The nanobody studied here covered a patch of a bacterial inorganic pyrophosphatase built from several strands and their neighbouring loops and helices. Much of this surface was hydrophobic or aromatic, with acidic side chains set among the nonpolar ones. All structures and outcomes described below came from computational prediction, and none was confirmed by experiment.

The target had the sequence: MSQFSIYCKDKLVGHSKLESSDPPMGVAFGDFIPNNTYEDVKPEIVVSYGHQEHLELKVFTESGKQIPCIAVAIQDNTAELPEWLIVEVLGIPYPEYEEIFPQHVEAYKNKFKK

The starting nanobody had the sequence: EVQLVESGGGLVRAGGSLRLSCAASLRSPGSFIRSMGWFRQDPGKEREFVAAIALSVDLASYPDSVKGRFTISKDNARNAVYLQMNNLKPEDTAVYYCAVLLYNVKLSEDLEYWGQGTQVTVSS

In silico complex, binder last:
Amino acid sequence: MSQFSIYCKDKLVGHSKLESSDPPMGVAFGDFIPNNTYEDVKPEIVVSYGHQEHLELKVFTESGKQIPCIAVAIQDNTAELPEWLIVEVLGIPYPEYEEIFPQHVEAYKNKFKK
Amino acid sequence: EVQLVESGGGLVRAGGSLRLSCAASLRSPGSFIRSMGWFRQDPGKEREFVAAIALSVDLASYPDSVKGRFTISKDNARNAVYLQMNNLKPEDTAVYYCAVLLYNVKLSEDLEYWGQGTQVTVSS
Repeated sequence: MSQFSIYCKDKLVGHSKLESSDPPMGVAFGDFIPNNTYEDVKPEIVVSYGHQEHLELKVFTESGKQIPCIAVAIQDNTAELPEWLIVEVLGIPYPEYEEIFPQHVEAYKNKFKK
Repeated sequence: EVQLVESGGGLVRAGGSLRLSCAASLRSPGSFIRSMGWFRQDPGKEREFVAAIALSVDLASYPDSVKGRFTISKDNARNAVYLQMNNLKPEDTAVYYCAVLLYNVKLSEDLEYWGQGTQVTVSS
């Protein structure tokens, strides 16, 4: 399973496998695994969920290609529950969604065949 | 626990408009609402997707059958969504169900919650 790199502007802040999905909305999301640099931006991330455009969050594949999307968001509610640290990549257009996440498209199709 | 309050609907003539509302109250620890929207169902048929909107960003989705006529919007402070239905046609007649997609962080699971449904009837 691929490991995706999450940037805040030009700084790497962590990684995610983007293991969860909502393919009709062009969404991939998953656990966010922060690095030490994340601590510099964490206070702003915590208070800005829902309006994080100023943080210029970006996601890259392992090969270094930026994922096209409408938005990237980090939901940090670790003060409430330590596991509650999620990154969302939203509005990934087709055909790019299926090229990057063929497994999510297949899993979604199979969910309705049974 | 999720409780849904649906409102709107009714009888209108073809070409008319209606506005549906759905508000959610969430009491599920470690969960958040990812998206809200509507499905509709004619008697004897499968439910059909109508509209959905993400709560984290301005991202909405519609099938071709309603694109350009229906608009979904949100009020994040109230966990509420609204469906503006314009230029209604007899084929839009159905029961409209509010749907909430919730993610439980500990279980890593999507959970779906459905409203009781709101009748929309479009007469010729």

Residues were numbered sequentially along each chain, not by an antibody scheme. In the starting model, Phe32 of CDR1 lay against the target's Gln75 and Trp84, while Arg34 formed a salt bridge with its Asp22 and rested on its Phe29. CDR2 met the target's Met25, Tyr49, Leu90 and Gly91, and CDR3 reached its Phe29 and the loop carrying Leu81, Glu83 and Trp84. Each candidate was made by one change to the binder and compared with the best design so far.

Under the F32V variant, interaction with the target was predicted to be disfavoured. The CDR1 phenylalanine had spanned the target's Gln75 and Trp84, whereas valine reached only Trp84. The binder's Arg34 gained a salt bridge with target Glu88 and its Ser35 a hydrogen bond to target Asp22, but its Val105 lost target Glu83. In this setting, the smaller side chain apparently covered too little surface.

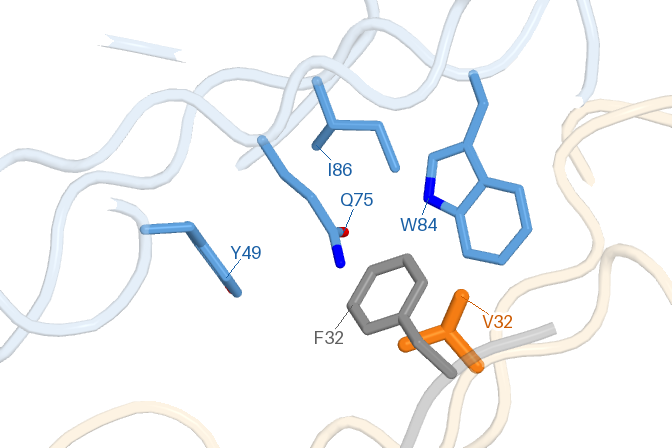
F32V is shown with the old side chain in gray, the new one in orange, and the target's Tyr49, Gln75, Trp84 and Ile86 in blue. Here and below, any dashes link polar atoms that lie close in one sampled model; a bond that most other predictions lack is treated as absent in the text.

Variant Y103S behaved in the prediction as a compromised binder. Tyr103 in CDR3 had packed against the target's Phe29, which serine scarcely reached. New contacts elsewhere, including one between the binder's Ala52 and the target's Met25, did not compensate. An aromatic ring can bury a broad nonpolar face that a small hydroxyl side chain leaves exposed, and this probably accounted for the decline.

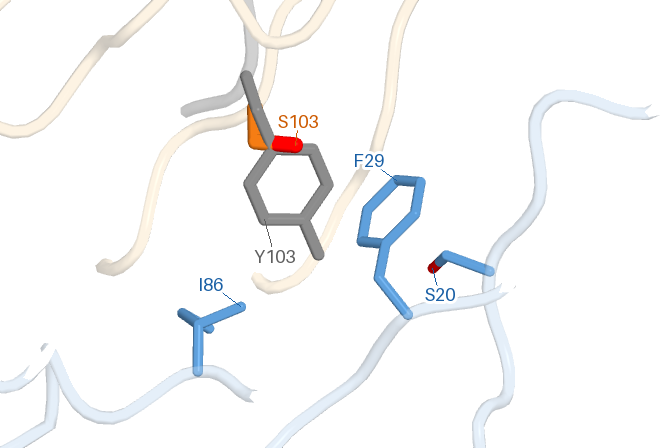
Y103S is shown with the target's Ser20, Phe29 and Ile86.

With K106R, predicted binding held steady against the best design so far. Lysine and arginine at this CDR3 position both leaned on the target's Leu81. Each carries a positive charge on a long aliphatic stem, and either stem seemed adequate beside a leucine. The change was not kept.

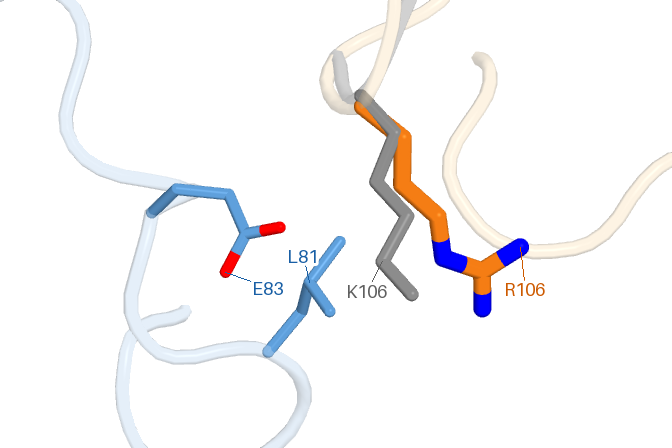
K106R is shown with the target's Leu81 and Glu83.

The S61N change left the modelled interaction essentially unaffected. Ser61 in CDR2 had only grazed the target's Pro24 and Met25, while the longer asparagine made a hydrogen bond to the backbone of Pro24. Such a bond may do little more than replace one to water, which could explain why it brought no advantage.

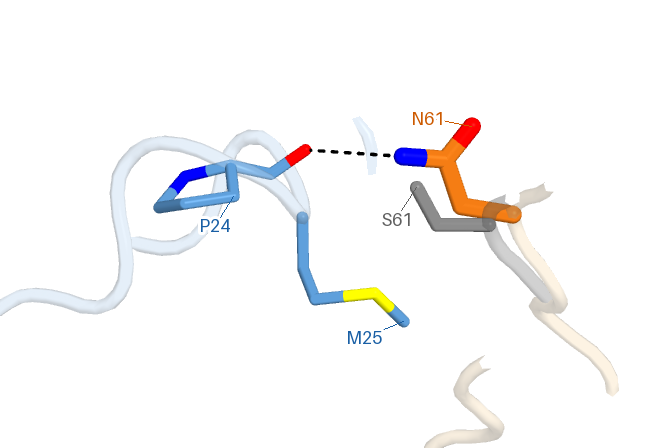
S61N is shown with the target's Pro24 and Met25.

Variant G30S was computed to be equivalent to the best design so far. Glycine and serine at this CDR1 position both lay at the fringe of the target's Leu81 and Trp84, and no contacts changed elsewhere. The site appeared to have room for a small side chain without making use of it.

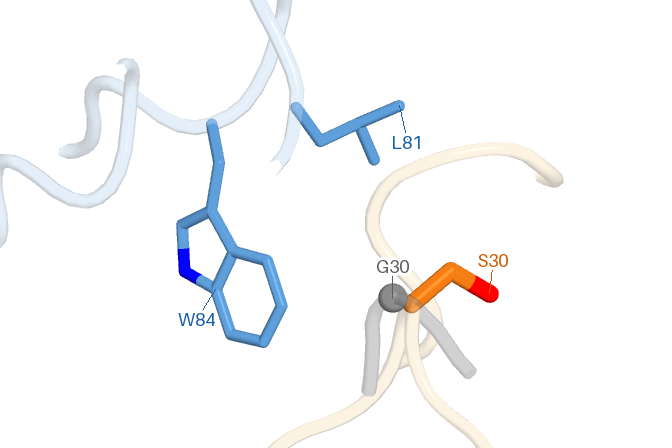
G30S is shown with the target's Leu81 and Trp84.

With F32L, predicted binding deteriorated. Like valine, leucine retained the target's Trp84 and gave up its Gln75. The binder's framework residues Phe39 and Arg47 gained contacts with the target's Tyr108 and Phe112, respectively, without making up the difference. In the starting design, therefore, neither aliphatic replacement matched the ring, perhaps because each touched only one target residue.

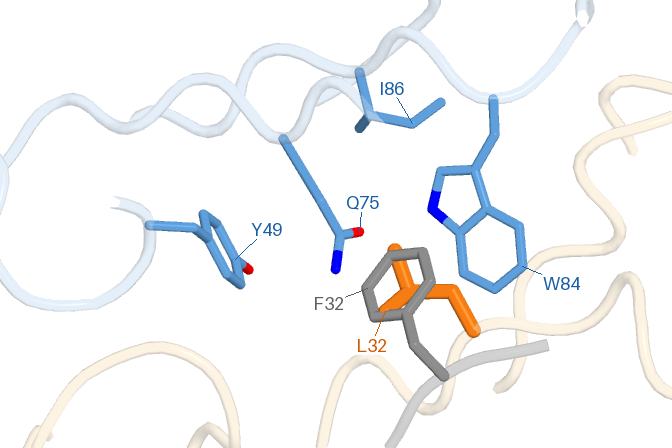
F32L is shown with the target's Tyr49, Gln75, Trp84 and Ile86.

Under the V57A variant, the predicted interaction was much as before. Alanine at this CDR2 position still rested on the target's Leu90, and the neighbouring Ser56 of the binder gained a hydrogen bond to target Glu88. A single methyl group seemed sufficient to maintain the nonpolar contact, although it offered no reason to replace valine.

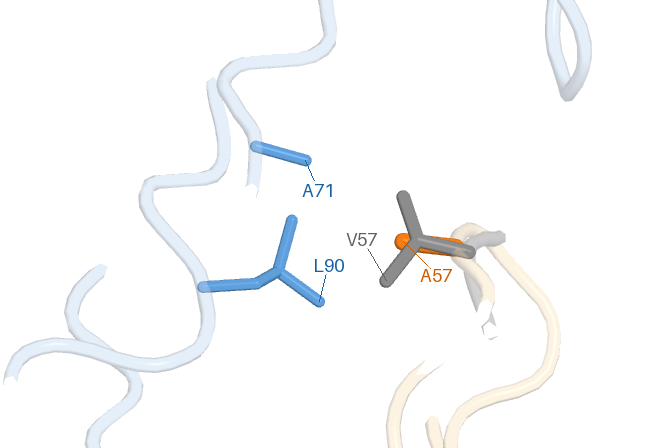
V57A is shown with the target's Ala71 and Leu90.

Variant V105G behaved as a severely compromised binder in the prediction. Val105 in CDR3 had nestled against the target's Leu81, Glu83 and Trp84. With glycine, the complex could not be modelled with confidence, so no new contacts could be described. Removing the side chain plausibly both withdrew a hydrophobic anchor and made CDR3 more flexible.

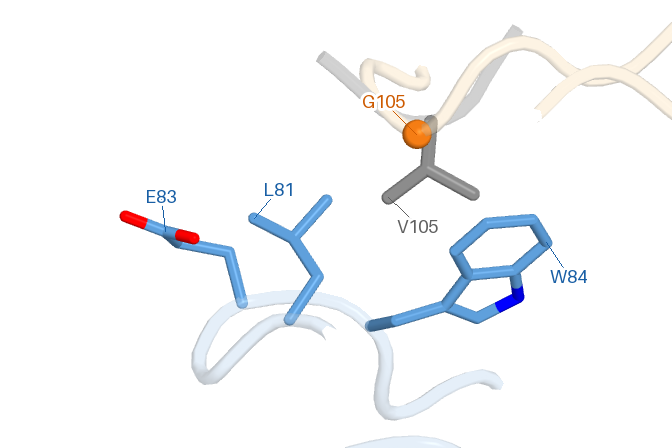
V105G is shown with the target's Leu81, Glu83 and Trp84.

With G30A, computed binding held steady. The added methyl group remained only marginally in touch with the target's Leu81 and Trp84, while the binder's Val105 exchanged target Glu83 for Ile86. Together with the serine result, this suggested that small residues were interchangeable at position 30.

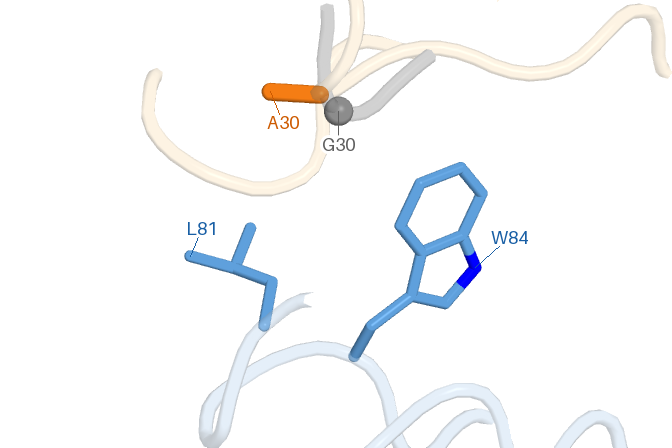
G30A is shown with the target's Leu81 and Trp84.

The V105I change had no clear effect on the predicted interaction. Isoleucine preserved the contacts with the target's Leu81, Glu83 and Trp84 and extended to its Ile86. Set beside the glycine result, this implied that the site needed a nonpolar side chain but that valine already supplied enough bulk, so valine stayed.

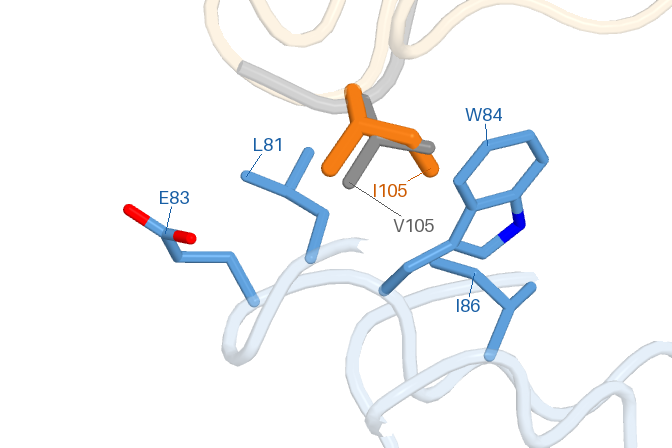
V105I is shown with the target's Leu81, Glu83, Trp84 and Ile86.

Variant S56T was modelled as an equivalent binder. Both residues at this CDR2 position lay against the target's Tyr49, and the rest of the interface was unchanged. Threonine keeps the hydroxyl group and adds a methyl, which found no further partner.

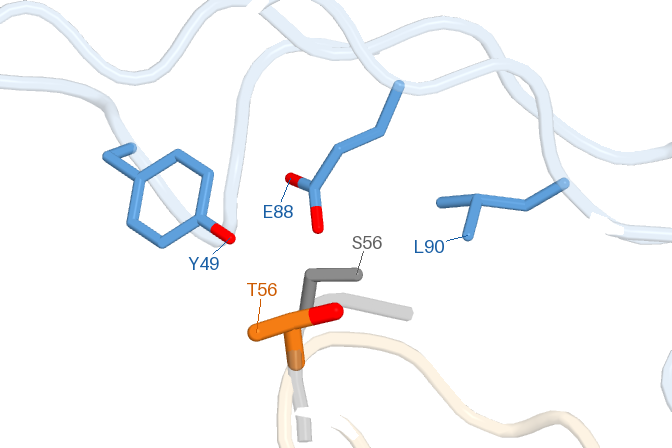
S56T is shown with the target's Tyr49, Glu88 and Leu90.

With I53V, predicted binding again stayed level. Ile53 in CDR2 had only brushed the target's Met25, and valine did the same. The two share a branched, nonpolar shape, and the lost carbon apparently contributed little to the interface.

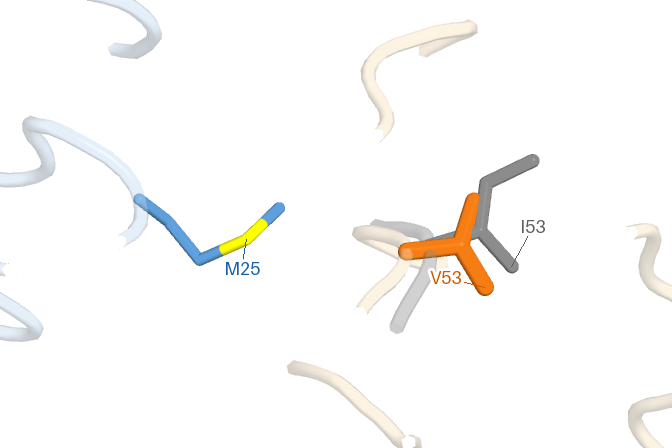
I53V is shown with the target's Met25.

Under the I53Y variant, interaction was predicted to be strongly disfavoured. No reliable arrangement of the two proteins emerged, and the isoleucine's faint contact with the target's Met25 could not explain so large a decline. Since valine was tolerated, one possibility was that the bulky ring disturbed the packing that supported CDR2 within the nanobody.

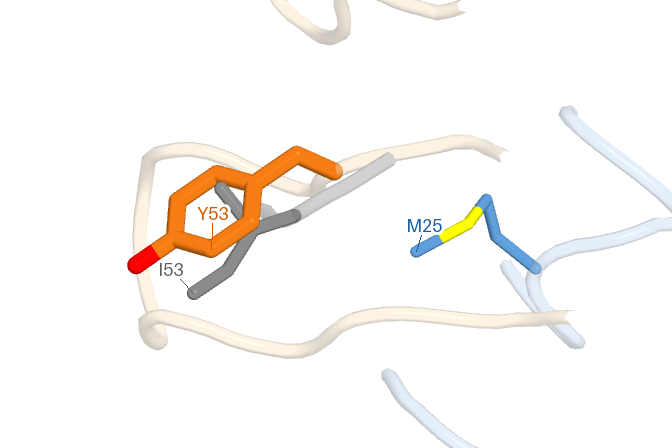
I53Y is shown with the target's Met25.

Variant A54F behaved as a poorer binder in the model. Ala54 in CDR2 had sat just at the edge of the target's Met25 and Leu90, whereas phenylalanine pressed against Met25, Val27, Glu88 and Leu90. The more extensive contact thus came with a worse result. The ring may have crowded the site or shielded the carboxylate of Glu88 from water.

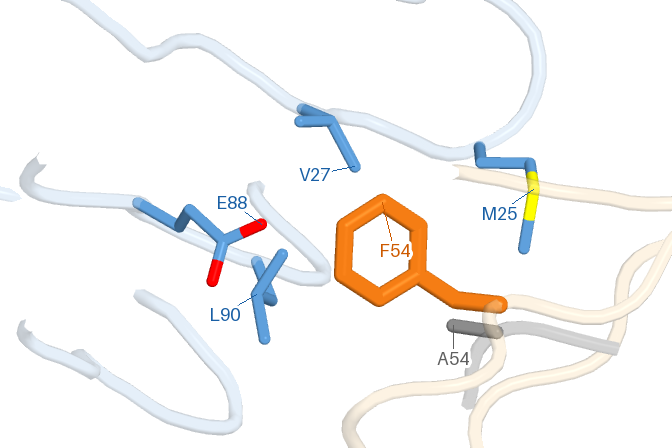
A54F is shown with the target's Met25, Val27, Glu88 and Leu90.

With R34I, predicted binding improved greatly, and this candidate became the best design so far. Isoleucine in CDR1 gave up the salt bridge with the target's Asp22 but kept the packing on its Phe29. The binder's Ser35 now hydrogen-bonded to Asp22, and its Phe32 and Phe39 reached target Ile86 and Tyr108, respectively, while its Val105 left target Leu81. Each of these gains had also appeared in candidates that did not improve, so none explained the result alone. More probably, a compact hydrophobic residue suited the surface around Phe29 better than a long, charged one that was costly to bury. Subsequent candidates carried Ile34.

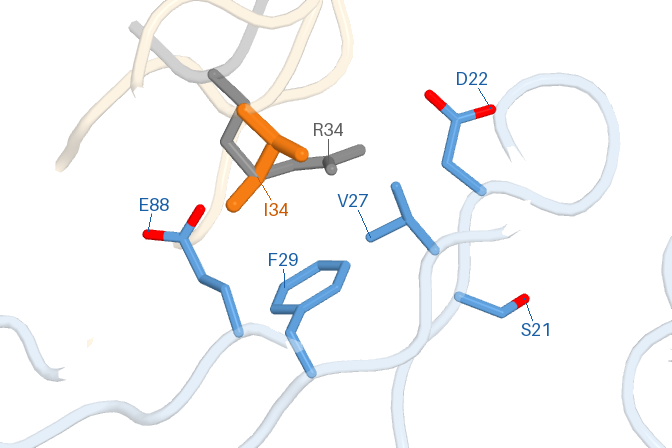
R34I is shown with the target's Ser21, Asp22, Val27, Phe29 and Glu88.

When K106R was repeated in this background, the predicted interaction was unaffected. Arginine again took over the lysine's contact with the target's Leu81, while the binder's Asp110 lost its packing on target Ser20. The two basic residues appeared interchangeable in both settings, and lysine was retained.

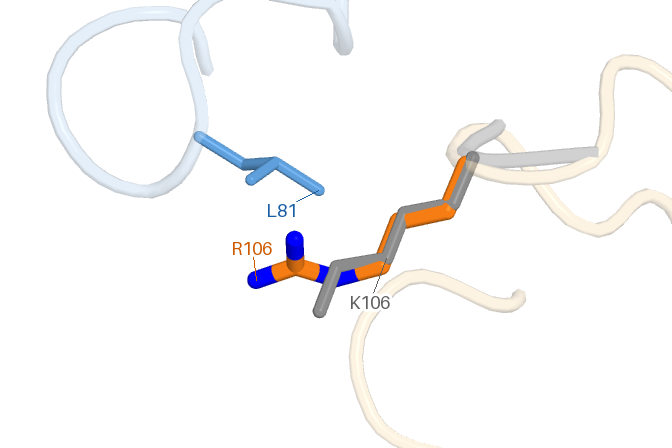
K106R is shown in the Ile34 background with the target's Leu81.

Variant A54P was computed to be a much weaker binder. Proline packed against the target's Met25, but the binder's Leu59 moved off target Met25 and Gly91 towards Ile70, and its Lys106 lost target Leu81. Proline restricts the backbone and lacks an amide hydrogen, so it may have distorted CDR2. Both replacements for Ala54 had now added direct contact and fared worse, suggesting that a small, unconstrained residue fitted best.

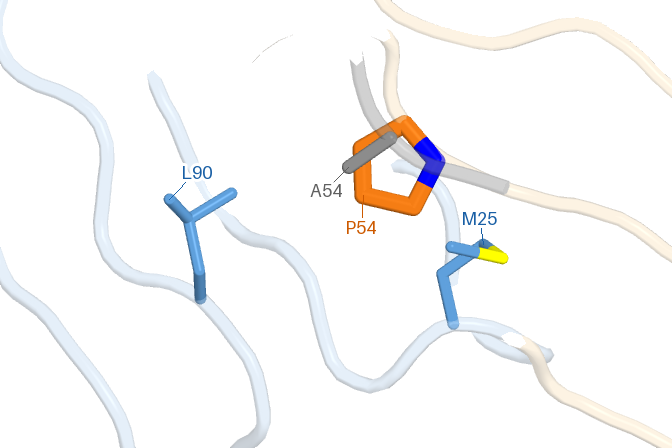
A54P is shown with the target's Met25 and Leu90.

With A52S, modelled binding held steady, and the change was not adopted. Serine at this CDR2 position lay against the target's Met25 as alanine had, although the binder's Arg47 lost contact with target Phe112. The similar size of the two side chains probably mattered more than their difference in polarity.

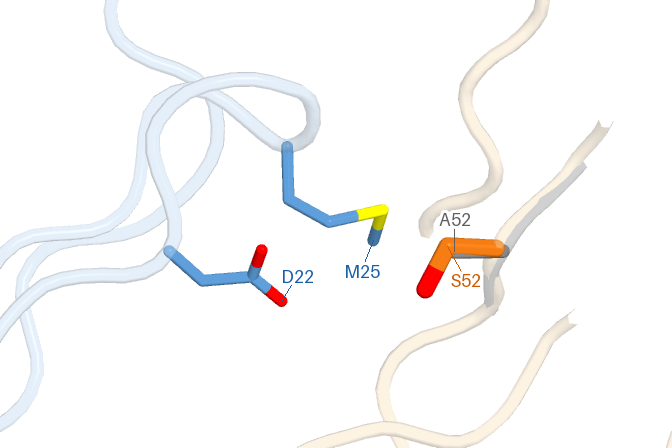
A52S is shown with the target's Asp22 and Met25.

Under the F32V variant, now combined with Ile34, interaction was predicted to be favoured, and the change was kept. Phenylalanine had touched the target's Gln75, Trp84 and Ile86. Valine again relinquished Gln75, but this time it held both Trp84 and Ile86, and the binder's Tyr103 gained contact with target Gly30. The same change had been unfavourable alongside Arg34, when valine reached only Trp84. Ile34 may have let CDR1 settle so that a short side chain could engage both hydrophobic residues.

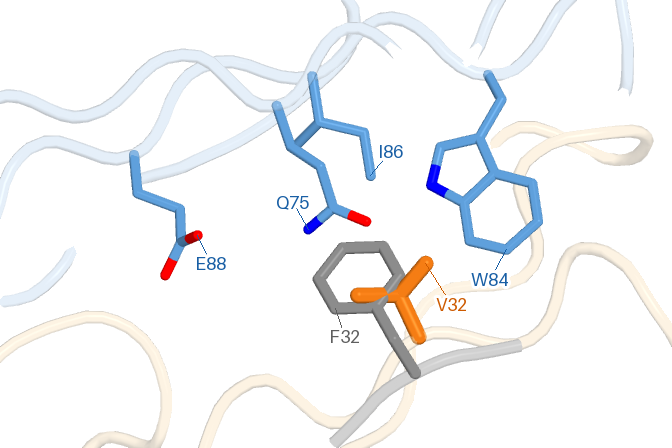
F32V is shown in the Ile34 background with the target's Gln75, Trp84, Ile86 and Glu88.

The best design overall was therefore R34I+F32V, which had a confidently modelled interface and was predicted to bind far better than the starting nanobody.

Its sequence was: EVQLVESGGGLVRAGGSLRLSCAASLRSPGSVIISMGWFRQDPGKEREFVAAIALSVDLASYPDSVKGRFTISKDNARNAVYLQMNNLKPEDTAVYYCAVLLYNVKLSEDLEYWGQGTQVTVSS

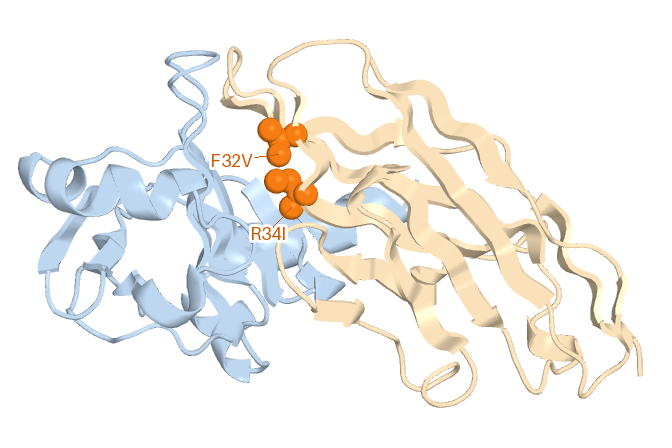
The whole final complex is shown with the target in pale blue, the binder in pale orange, and the side chains that differ from the start as orange spheres.

Taken together, the predictions favoured close nonpolar coverage of the target's Phe29, Trp84 and Ile86. Over Phe29, this meant a compact hydrophobic residue at binder position 34 and an aromatic ring at 103. Near Trp84, it meant valine or isoleucine at 105 and, once Ile34 was present, valine at 32. The target's Met25 and Leu90 were covered by the binder's Ala52, Val57 and Leu59, with small substitutions tolerated at 52 and 57. Polar contacts bordered this core in the final model, including hydrogen bonds from the binder's Ser35, Ser56 and Tyr103 to the target's Asp22, Glu88 and Asp31, respectively, and a salt bridge from binder Glu112 to target Lys111, although their individual contributions were not isolated.

The predictions argued against arginine at binder position 34 despite its salt bridge, against stripping back the side chains at 103 and 105, and against a large ring at 53 or 54 or a proline at 54. Conservative changes at 30, 56, 61 and 106 offered little. What they favoured was side chains sized to the target's hydrophobic surface, each judged alongside its neighbours, since the preferred residue at position 32 depended on the one at 34.